Changes to an antibody Fv against ribosome hibernation promoting factor

The target was ribosome hibernation promoting factor from Gammaproteobacteria: MQISVSGHHVQVTEAIEQYIHKKLGRLEKHFQPILSSQVVLTVDRNRQKAESTIHISGVEVFAEAESDNLYASIDKMSKKLDRKIIELKRKWVSKRHQGRQHNSE

The starting Fv, numbered sequentially along each chain (H: heavy, L: light, target residues unprefixed), was: VH: QVQLVQSGAEVKKPGASVKVSCKGSGYKFTEYSLHWVRQAPGQRLEWIGEIFPTRGFTRYNQKFKGRVTLTVDISASTAYMELSSLRSEDTAVYYCARFNTDLFALDIWGQGTLVTVSS VL: DVVMTQSPLSLPVTPGEPASISCRSSQSLEGILALFYLNWYLQKPGQSPQLLIYGVDSLASGVPDRFSGSGSGTDFTLKISRVEAEDVGVYYCMQLFQYPLTFGQGTKVEIK

Co-folded model of the target and the binder:
Amino acid sequence: MQISVSGHHVQVTEAIEQYIHKKLGRLEKHFQPILSSQVVLTVDRNRQKAESTIHISGVEVFAEAESDNLYASIDKMSKKLDRKIIELKRKWVSKRHQGRQHNSE
Amino acid sequence: QVQLVQSGAEVKKPGASVKVSCKGSGYKFTEYSLHWVRQAPGQRLEWIGEIFPTRGFTRYNQKFKGRVTLTVDISASTAYMELSSLRSEDTAVYYCARFNTDLFALDIWGQGTLVTVSS
Amino acid sequence: DVVMTQSPLSLPVTPGEPASISCRSSQSLEGILALFYLNWYLQKPGQSPQLLIYGVDSLASGVPDRFSGSGSGTDFTLKISRVEAEDVGVYYCMQLFQYPLTFGQGTKVEIK
Repeated sequence: MQISVSGHHVQVTEAIEQYIHKKLGRLEKHFQPILSSQVVLTVDRNRQKAESTIHISGVEVFAEAESDNLYASIDKMSKKLDRKIIELKRKWVSKRHQGRQHNSE
Repeated sequence: QVQLVQSGAEVKKPGASVKVSCKGSGYKFTEYSLHWVRQAPGQRLEWIGEIFPTRGFTRYNQKFKGRVTLTVDISASTAYMELSSLRSEDTAVYYCARFNTDLFALDIWGQGTLVTVSS
Repeated sequence: DVVMTQSPLSLPVTPGEPASISCRSSQSLEGILALFYLNWYLQKPGQSPQLLIYGVDSLASGVPDRFSGSGSGTDFTLKISRVEAEDVGVYYCMQLFQYPLTFGQGTKVEIK
């Protein structure tokens, strides 16, 4: 997975990038190899926001989270992405079974 | 009824630009990515790129990067492909196609737009 | 780029006969979701491509069951058990495993 990280009013440090790579890298256990991610970090007064958009061929998956801690926001955002990707996988498996029923006659 | 309707045929000279439109109807335009594919006479289908309407994210075949621009007008449910610095080898039928995430496939295609580049 | 190679490129058939089209990729299309990355399209004369088969072996809506798909890894096959006149056109395989998305050369099926 190729991950790009940008910051709005926050410096994207090596520690932040390593944390993001760790958390988003776990998503690849569901899909390989067509995942890329654009991560945007925003700090605004008492809010620290993390958003990520995952792209695979023709599919876009988005998640975001806010809290008073940027690492917590990244963790929560990554858990939302994980859940969404699992749901997509289940849907695609189910849809294939419907199409295969037509073929198996 | 889900449809993609493209703009009409174009004749262009080398060095010019062309902008092809693709209007979607019968579905929620922002929920599906749109892809552009071309077919030169007697040649295979060739993927140009994709656009995700909601955030405007684009991905291009490197063959066309620098000459192609994909855009959308969400309020008009319309996508555009602009190809610049046209050459005679750009003569082709250009298709837009919708990506269906349930099927993991391009399921609905526009009727195609013939672009002829001649001196 | 993943190169998709179809054979044959031209396939004349008599109506009622079976047809078989091969598609081979230059690299394995297997990932965690290996069977989602290969689709088949038919382009009838004067028409846009239409989806026939998605996920290697799943028929698109409205596609008759005389069509079937199979394969894995680098080798994939489309079969028509009994060709009908409406089946003439050019068949393309398409890979979705890696950017850029790529198509085979096409196989022209025609009545002889």

Every structure here was predicted, and every binding outcome was inferred from those predictions rather than measured.

Round 1 combined H:F104->L and L:I32->F, giving a large predicted gain in binding. In CDR-H3, phenylalanine had touched I56, V59 and W92, whereas leucine kept only W92. In CDR-L1, isoleucine had lain against K29, H30 and F31, while the new ring reached from F31 to the helical residues K89 and V93. Neighbouring L:L33 left K89 and picked up Q32, P33 and I56. CDR-L1 may have fitted better between the target's loop and helix, but neither change could be credited alone. Both entered the parent sequence.

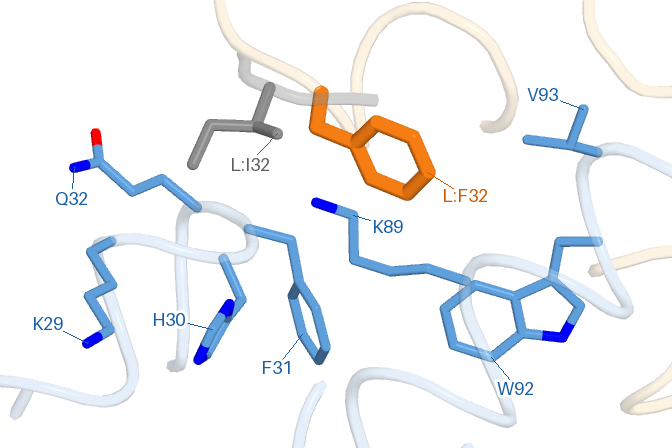
L:I32->F near F31, K89 and V93, with the old side chain gray, the new one orange and target residues blue. Each close-up shows one of several predicted models, with close polar atoms joined by dashes; some don't hold up in repeat predictions, and the text doesn't count them.

Round 2 combined H:L104->D and L:G55->Y, giving a large predicted loss. The leucine had rested on W92, and the glycine backbone in CDR-L2 had hydrogen-bonded to R96. The variant could not be placed reliably, so the costs of burying a charge or crowding the glycine site remained conjecture.

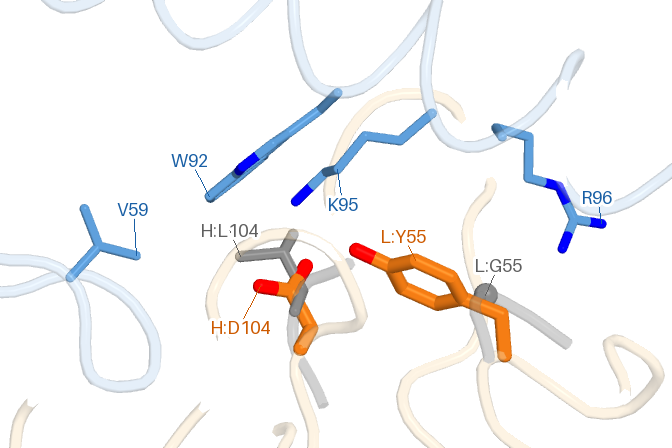
L:G55->Y and H:L104->D with V59, W92, K95 and R96.

In round 3, L:Y37->F was predicted to weaken binding. This CDR-L1 ring still touched loop residue S57, but without its hydroxyl it no longer bonded to that residue's backbone. L:F32 also lost F31, and L:L33 lost I56, suggesting that the hydroxyl helped position the whole loop.

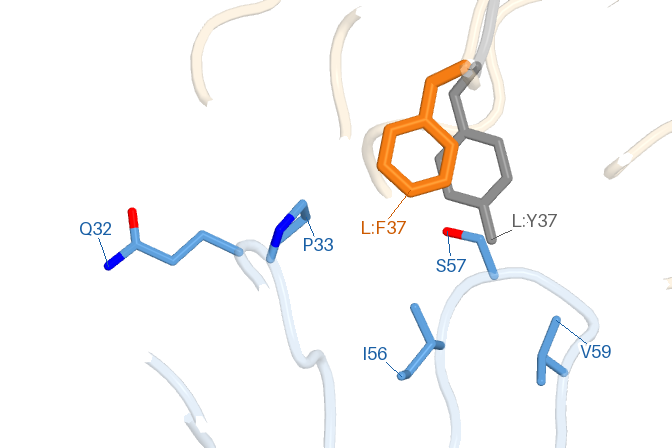
L:Y37->F beside P33, I56 and S57.

Round 4 tried L:L33->F, a predicted loss. Leucine had contacted F31, Q32, P33, I56 and W92, with a backbone hydrogen bond to Q32. Phenylalanine met only F31 and K89. A branched side chain probably suited this nonpolar patch better than a broad, flat ring.

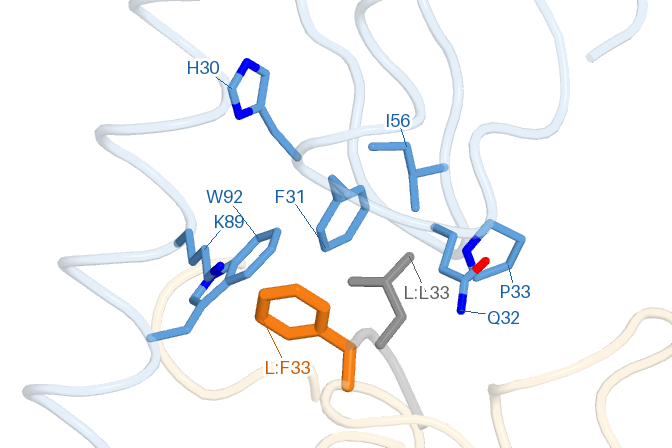
L:L33->F among F31, Q32, P33, I56, K89 and W92.

Round 5 paired L:Y37->F with L:S58->N and was predicted to weaken binding. The bond to S57 disappeared again. In CDR-L2, serine had bonded to the R96 backbone and touched G99, but asparagine only grazed them, and framework residue L:Y54 lost its bond to K95. Since L:Y37->F was unfavorable alone, the asparagine's share was unclear.

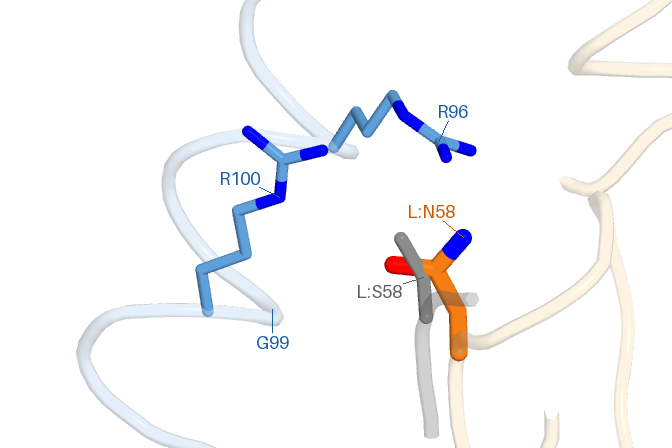
L:S58->N beside R96, G99 and R100.

In round 6, L:D57->S was predicted to strengthen binding. The CDR-L2 aspartate had formed salt bridges with R96 and R100, while serine lay against R100 and hydrogen-bonded to it. L:Y54 gained contact with K95, L:S58 with R96, and L:L59 made a backbone bond to G99, although L:F32 lost F31 and L:L33 lost W92. A small neutral residue may have let CDR-L2 settle along the helix, outweighing salt bridges whose value is often offset by the cost of shedding water. The change joined the parent sequence.

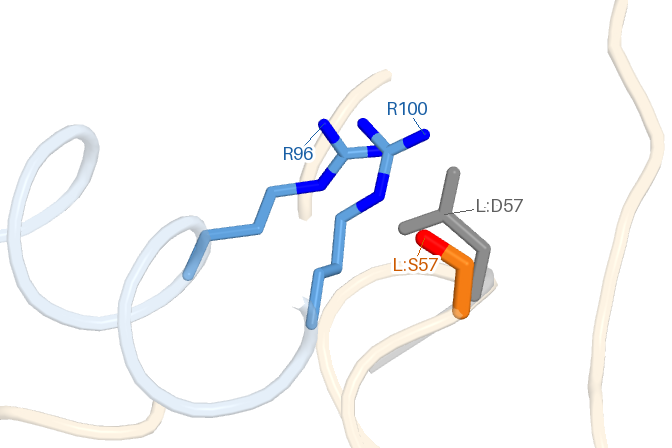
L:D57->S with R96 and R100.

Round 7 applied L:Y37->F to the updated parent sequence, with a predicted loss. Phenylalanine touched I56 and S57, and L:Y99 gained a bond to the G58 backbone. These additions apparently did not repay the missing bond to S57 and the separation of L:L33 from I56.

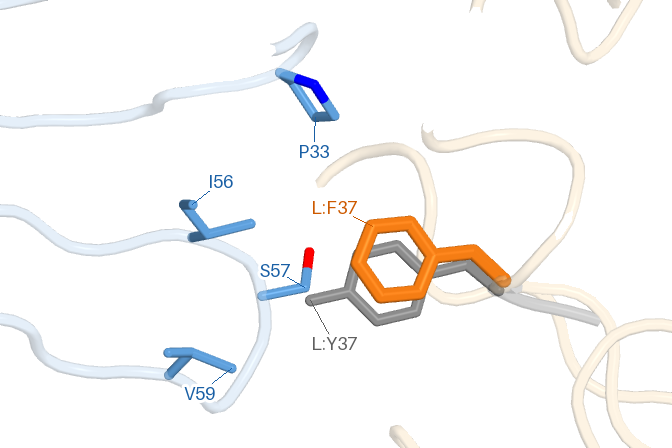
L:Y37->F near I56, S57 and V59.

Round 8 brought together H:F57->L and L:S57->Y, which were predicted to weaken binding greatly. In CDR-H2, phenylalanine had spanned strand residues Q38 and H55, but leucine reached only H55. The tyrosine gave up serine's hold on R100 and found no stable partner, while the backbone bonds from L:L35 and L:G55 to R96 vanished. Its bulk may have displaced the light-chain loops, though either change could have contributed.

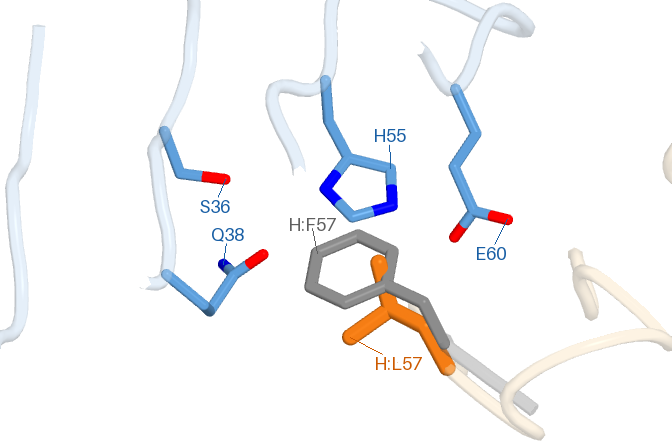
H:F57->L beside Q38 and H55.

For round 9, L:F36->I and L:L101->H produced a large predicted loss. The CDR-L1 phenylalanine had covered W92, V93 and R96, whereas isoleucine merely brushed R96. L:F32 also slipped from V93 toward K29 and H30. Position L:101, in CDR-L3, scarcely reached S57 with either side chain, so lost helix coverage seemed the likelier cause, though it was not isolated.

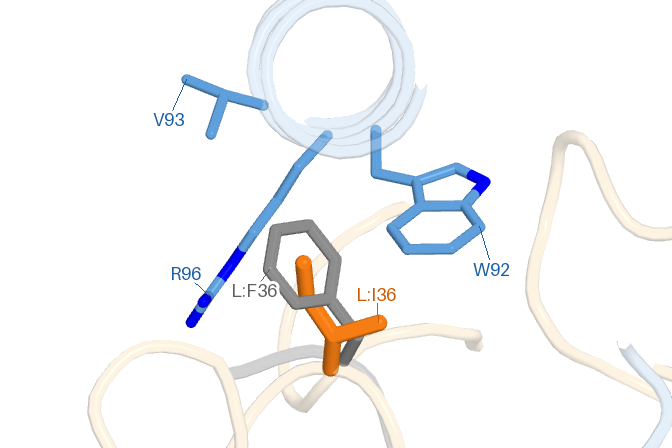
L:F36->I with W92, V93 and R96.

Round 10 introduced H:S33->D and L:F32->Y, and the predicted loss was large. The CDR-H1 serine had bonded to the G58 backbone, which aspartate hardly reached, and H:E50 lost its own bond there. Aspartate cannot donate a hydrogen bond as serine does, and may have repelled H:E50. Meanwhile, the tyrosine kept K89 but exchanged V93 for F31, and L:S57 lost its bond to R100.

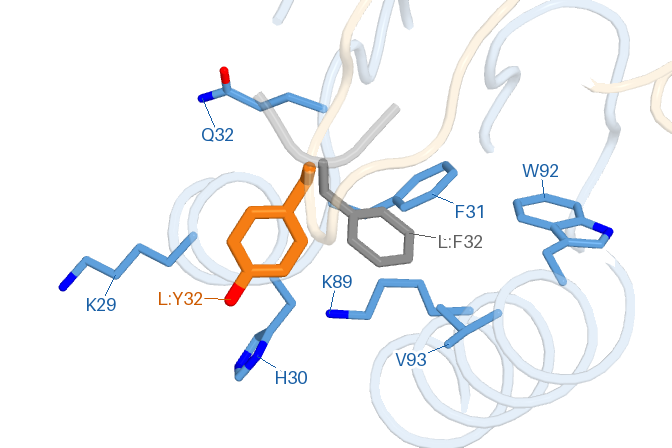
L:F32->Y near F31, K89 and V93.

Round 11 revisited L:L33->F, now alongside L:S57, and it was predicted to weaken binding. The ring retained F31 and Q32 but gave up P33 and I56. Heavy-chain hydrogen bonds to G58 and S36 also disappeared, suggesting that extra bulk here shifted the Fv more widely.

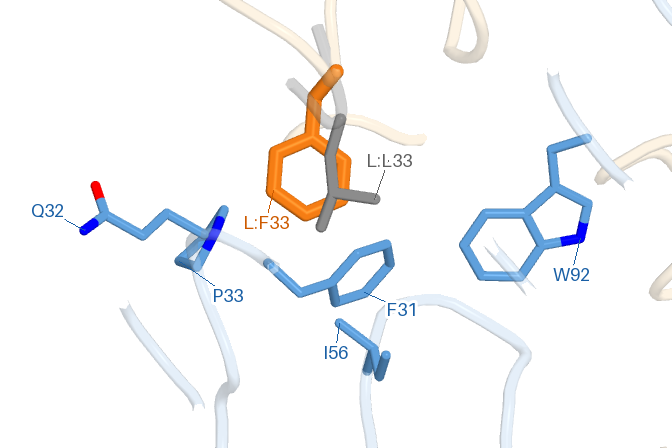
L:L33->F among F31, Q32, P33 and I56.

In round 12, H:L104->W and L:L35->E led to a large predicted loss. In the parent sequence, H:L104 touched W92 and the L:L35 backbone bonded to R96. No dependable arrangement emerged for the variant, so contacts could not explain the result.

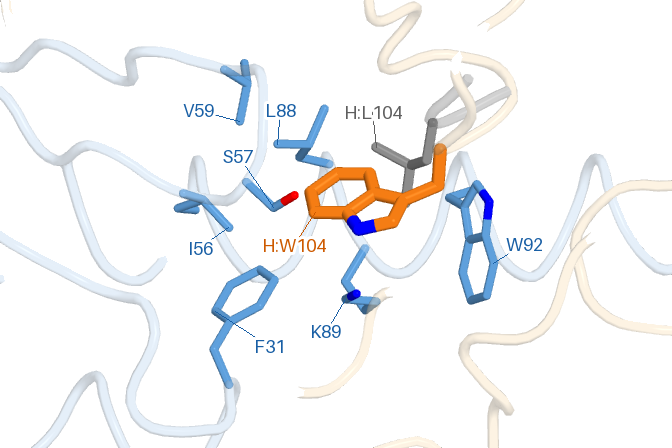
H:L104->W with I56, V59 and W92.

Round 13 tested H:F52->N with L:L59->Y, a pair predicted to weaken binding sharply. The CDR-H2 ring had stretched across H55, G58, V59 and E60, while asparagine offered only a hydrogen bond to E60. Both H:S33 and H:E50 lost their bonds to G58. In CDR-L2, tyrosine leaned on R100 in place of leucine's N103 contact and backbone bond to G99. A polar link was probably a poor substitute for broad aromatic contact, but the two effects could not be separated.

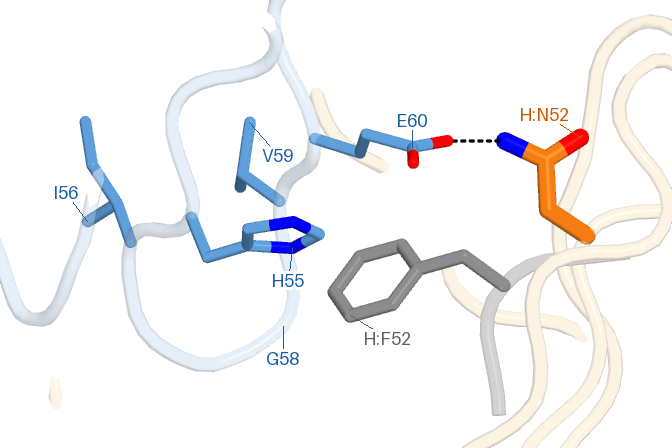
H:F52->N beside H55, G58, V59 and E60.

Round 14 combined the reversion H:L104->F with L:F36->L, for a large predicted loss. The restored ring added I56, S57 and V59 to its W92 contact. However, L:L36 held only W92, giving up V93 and R96, and L:L33 lost Q32 and I56. Added heavy-chain contact apparently could not compensate for the disturbed CDR-L1.

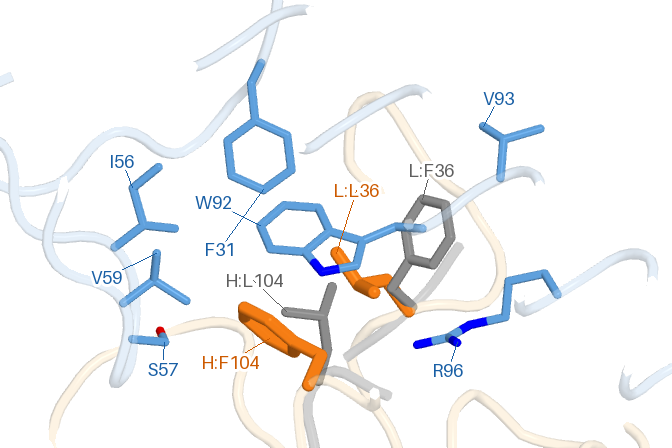
H:L104->F and L:F36->L with I56, V59, W92, V93 and R96.

In round 15, L:F36->L and L:Y37->F were predicted to weaken binding greatly. Leucine again reached only W92, while L:F37 left S57 for F31. The loss exceeded that from L:Y37->F alone in round 7, supporting a role for the aromatic ring at L:36.

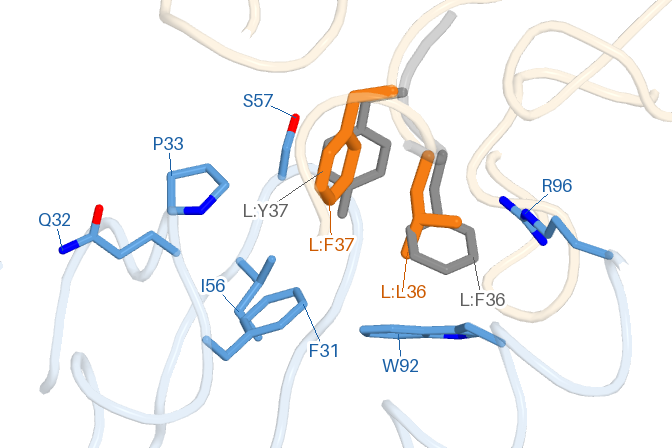
L:F36->L and L:Y37->F near F31, S57, W92 and R96.

Round 16 made L:F32->Y alone, with a predicted loss. Tyrosine touched K89 and V93 just as phenylalanine had, so local contacts did not explain the outcome. Elsewhere, L:L33 lost I56, and H:S33 and H:E50 lost their bonds to G58. Those bonds could therefore break without H:S33->D, although that change appeared to have deepened the loss in round 10.

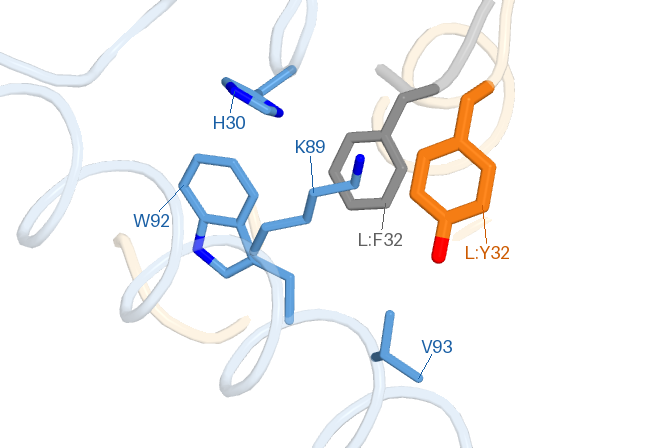
L:F32->Y beside K89, W92 and V93.

The best design was the parent sequence from round 6, carrying H:F104->L, L:I32->F and L:D57->S. It showed a large predicted gain over the start, with moderate confidence in the modelled interface.

Its sequence was: VH: QVQLVQSGAEVKKPGASVKVSCKGSGYKFTEYSLHWVRQAPGQRLEWIGEIFPTRGFTRYNQKFKGRVTLTVDISASTAYMELSSLRSEDTAVYYCARFNTDLLALDIWGQGTLVTVSS VL: DVVMTQSPLSLPVTPGEPASISCRSSQSLEGFLALFYLNWYLQKPGQSPQLLIYGVSSLASGVPDRFSGSGSGTDFTLKISRVEAEDVGVYYCMQLFQYPLTFGQGTKVEIK

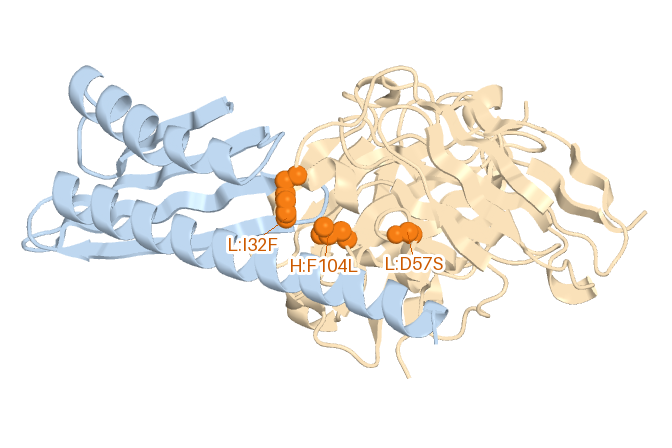
The whole final complex, with the target pale blue, the binder pale orange and side chains differing from the start as orange spheres.

Overall, the predictions favored a closely fitted, nonpolar CDR-L1. That meant phenylalanine at L:32 and L:36 against the helix bearing K89, W92, V93 and R96, leucine at L:33 reaching P33 and I56, and tyrosine at L:37 bonding to the S57 backbone. Most predicted losses included the separation of L:33 from I56. Beside R100, a small polar serine at L:57 was preferred even to a complementary charge.

On the heavy chain, the favored design kept H:S33 and H:E50 bonded to G58, the H:F52 and H:F57 rings over the strands, and H:L104 against W92, although the evidence came from paired changes or contacts alone. The salt bridges from H:R55 to E60 and H:D102 to K91 persisted but were never tested directly. The predictions argued against removing the hydroxyl at L:37, adding one at L:32, placing a ring at L:33 or shrinking L:36. Less certainly, they disfavored aspartate at H:33 or H:104, tryptophan at H:104, and added tyrosines in CDR-L2.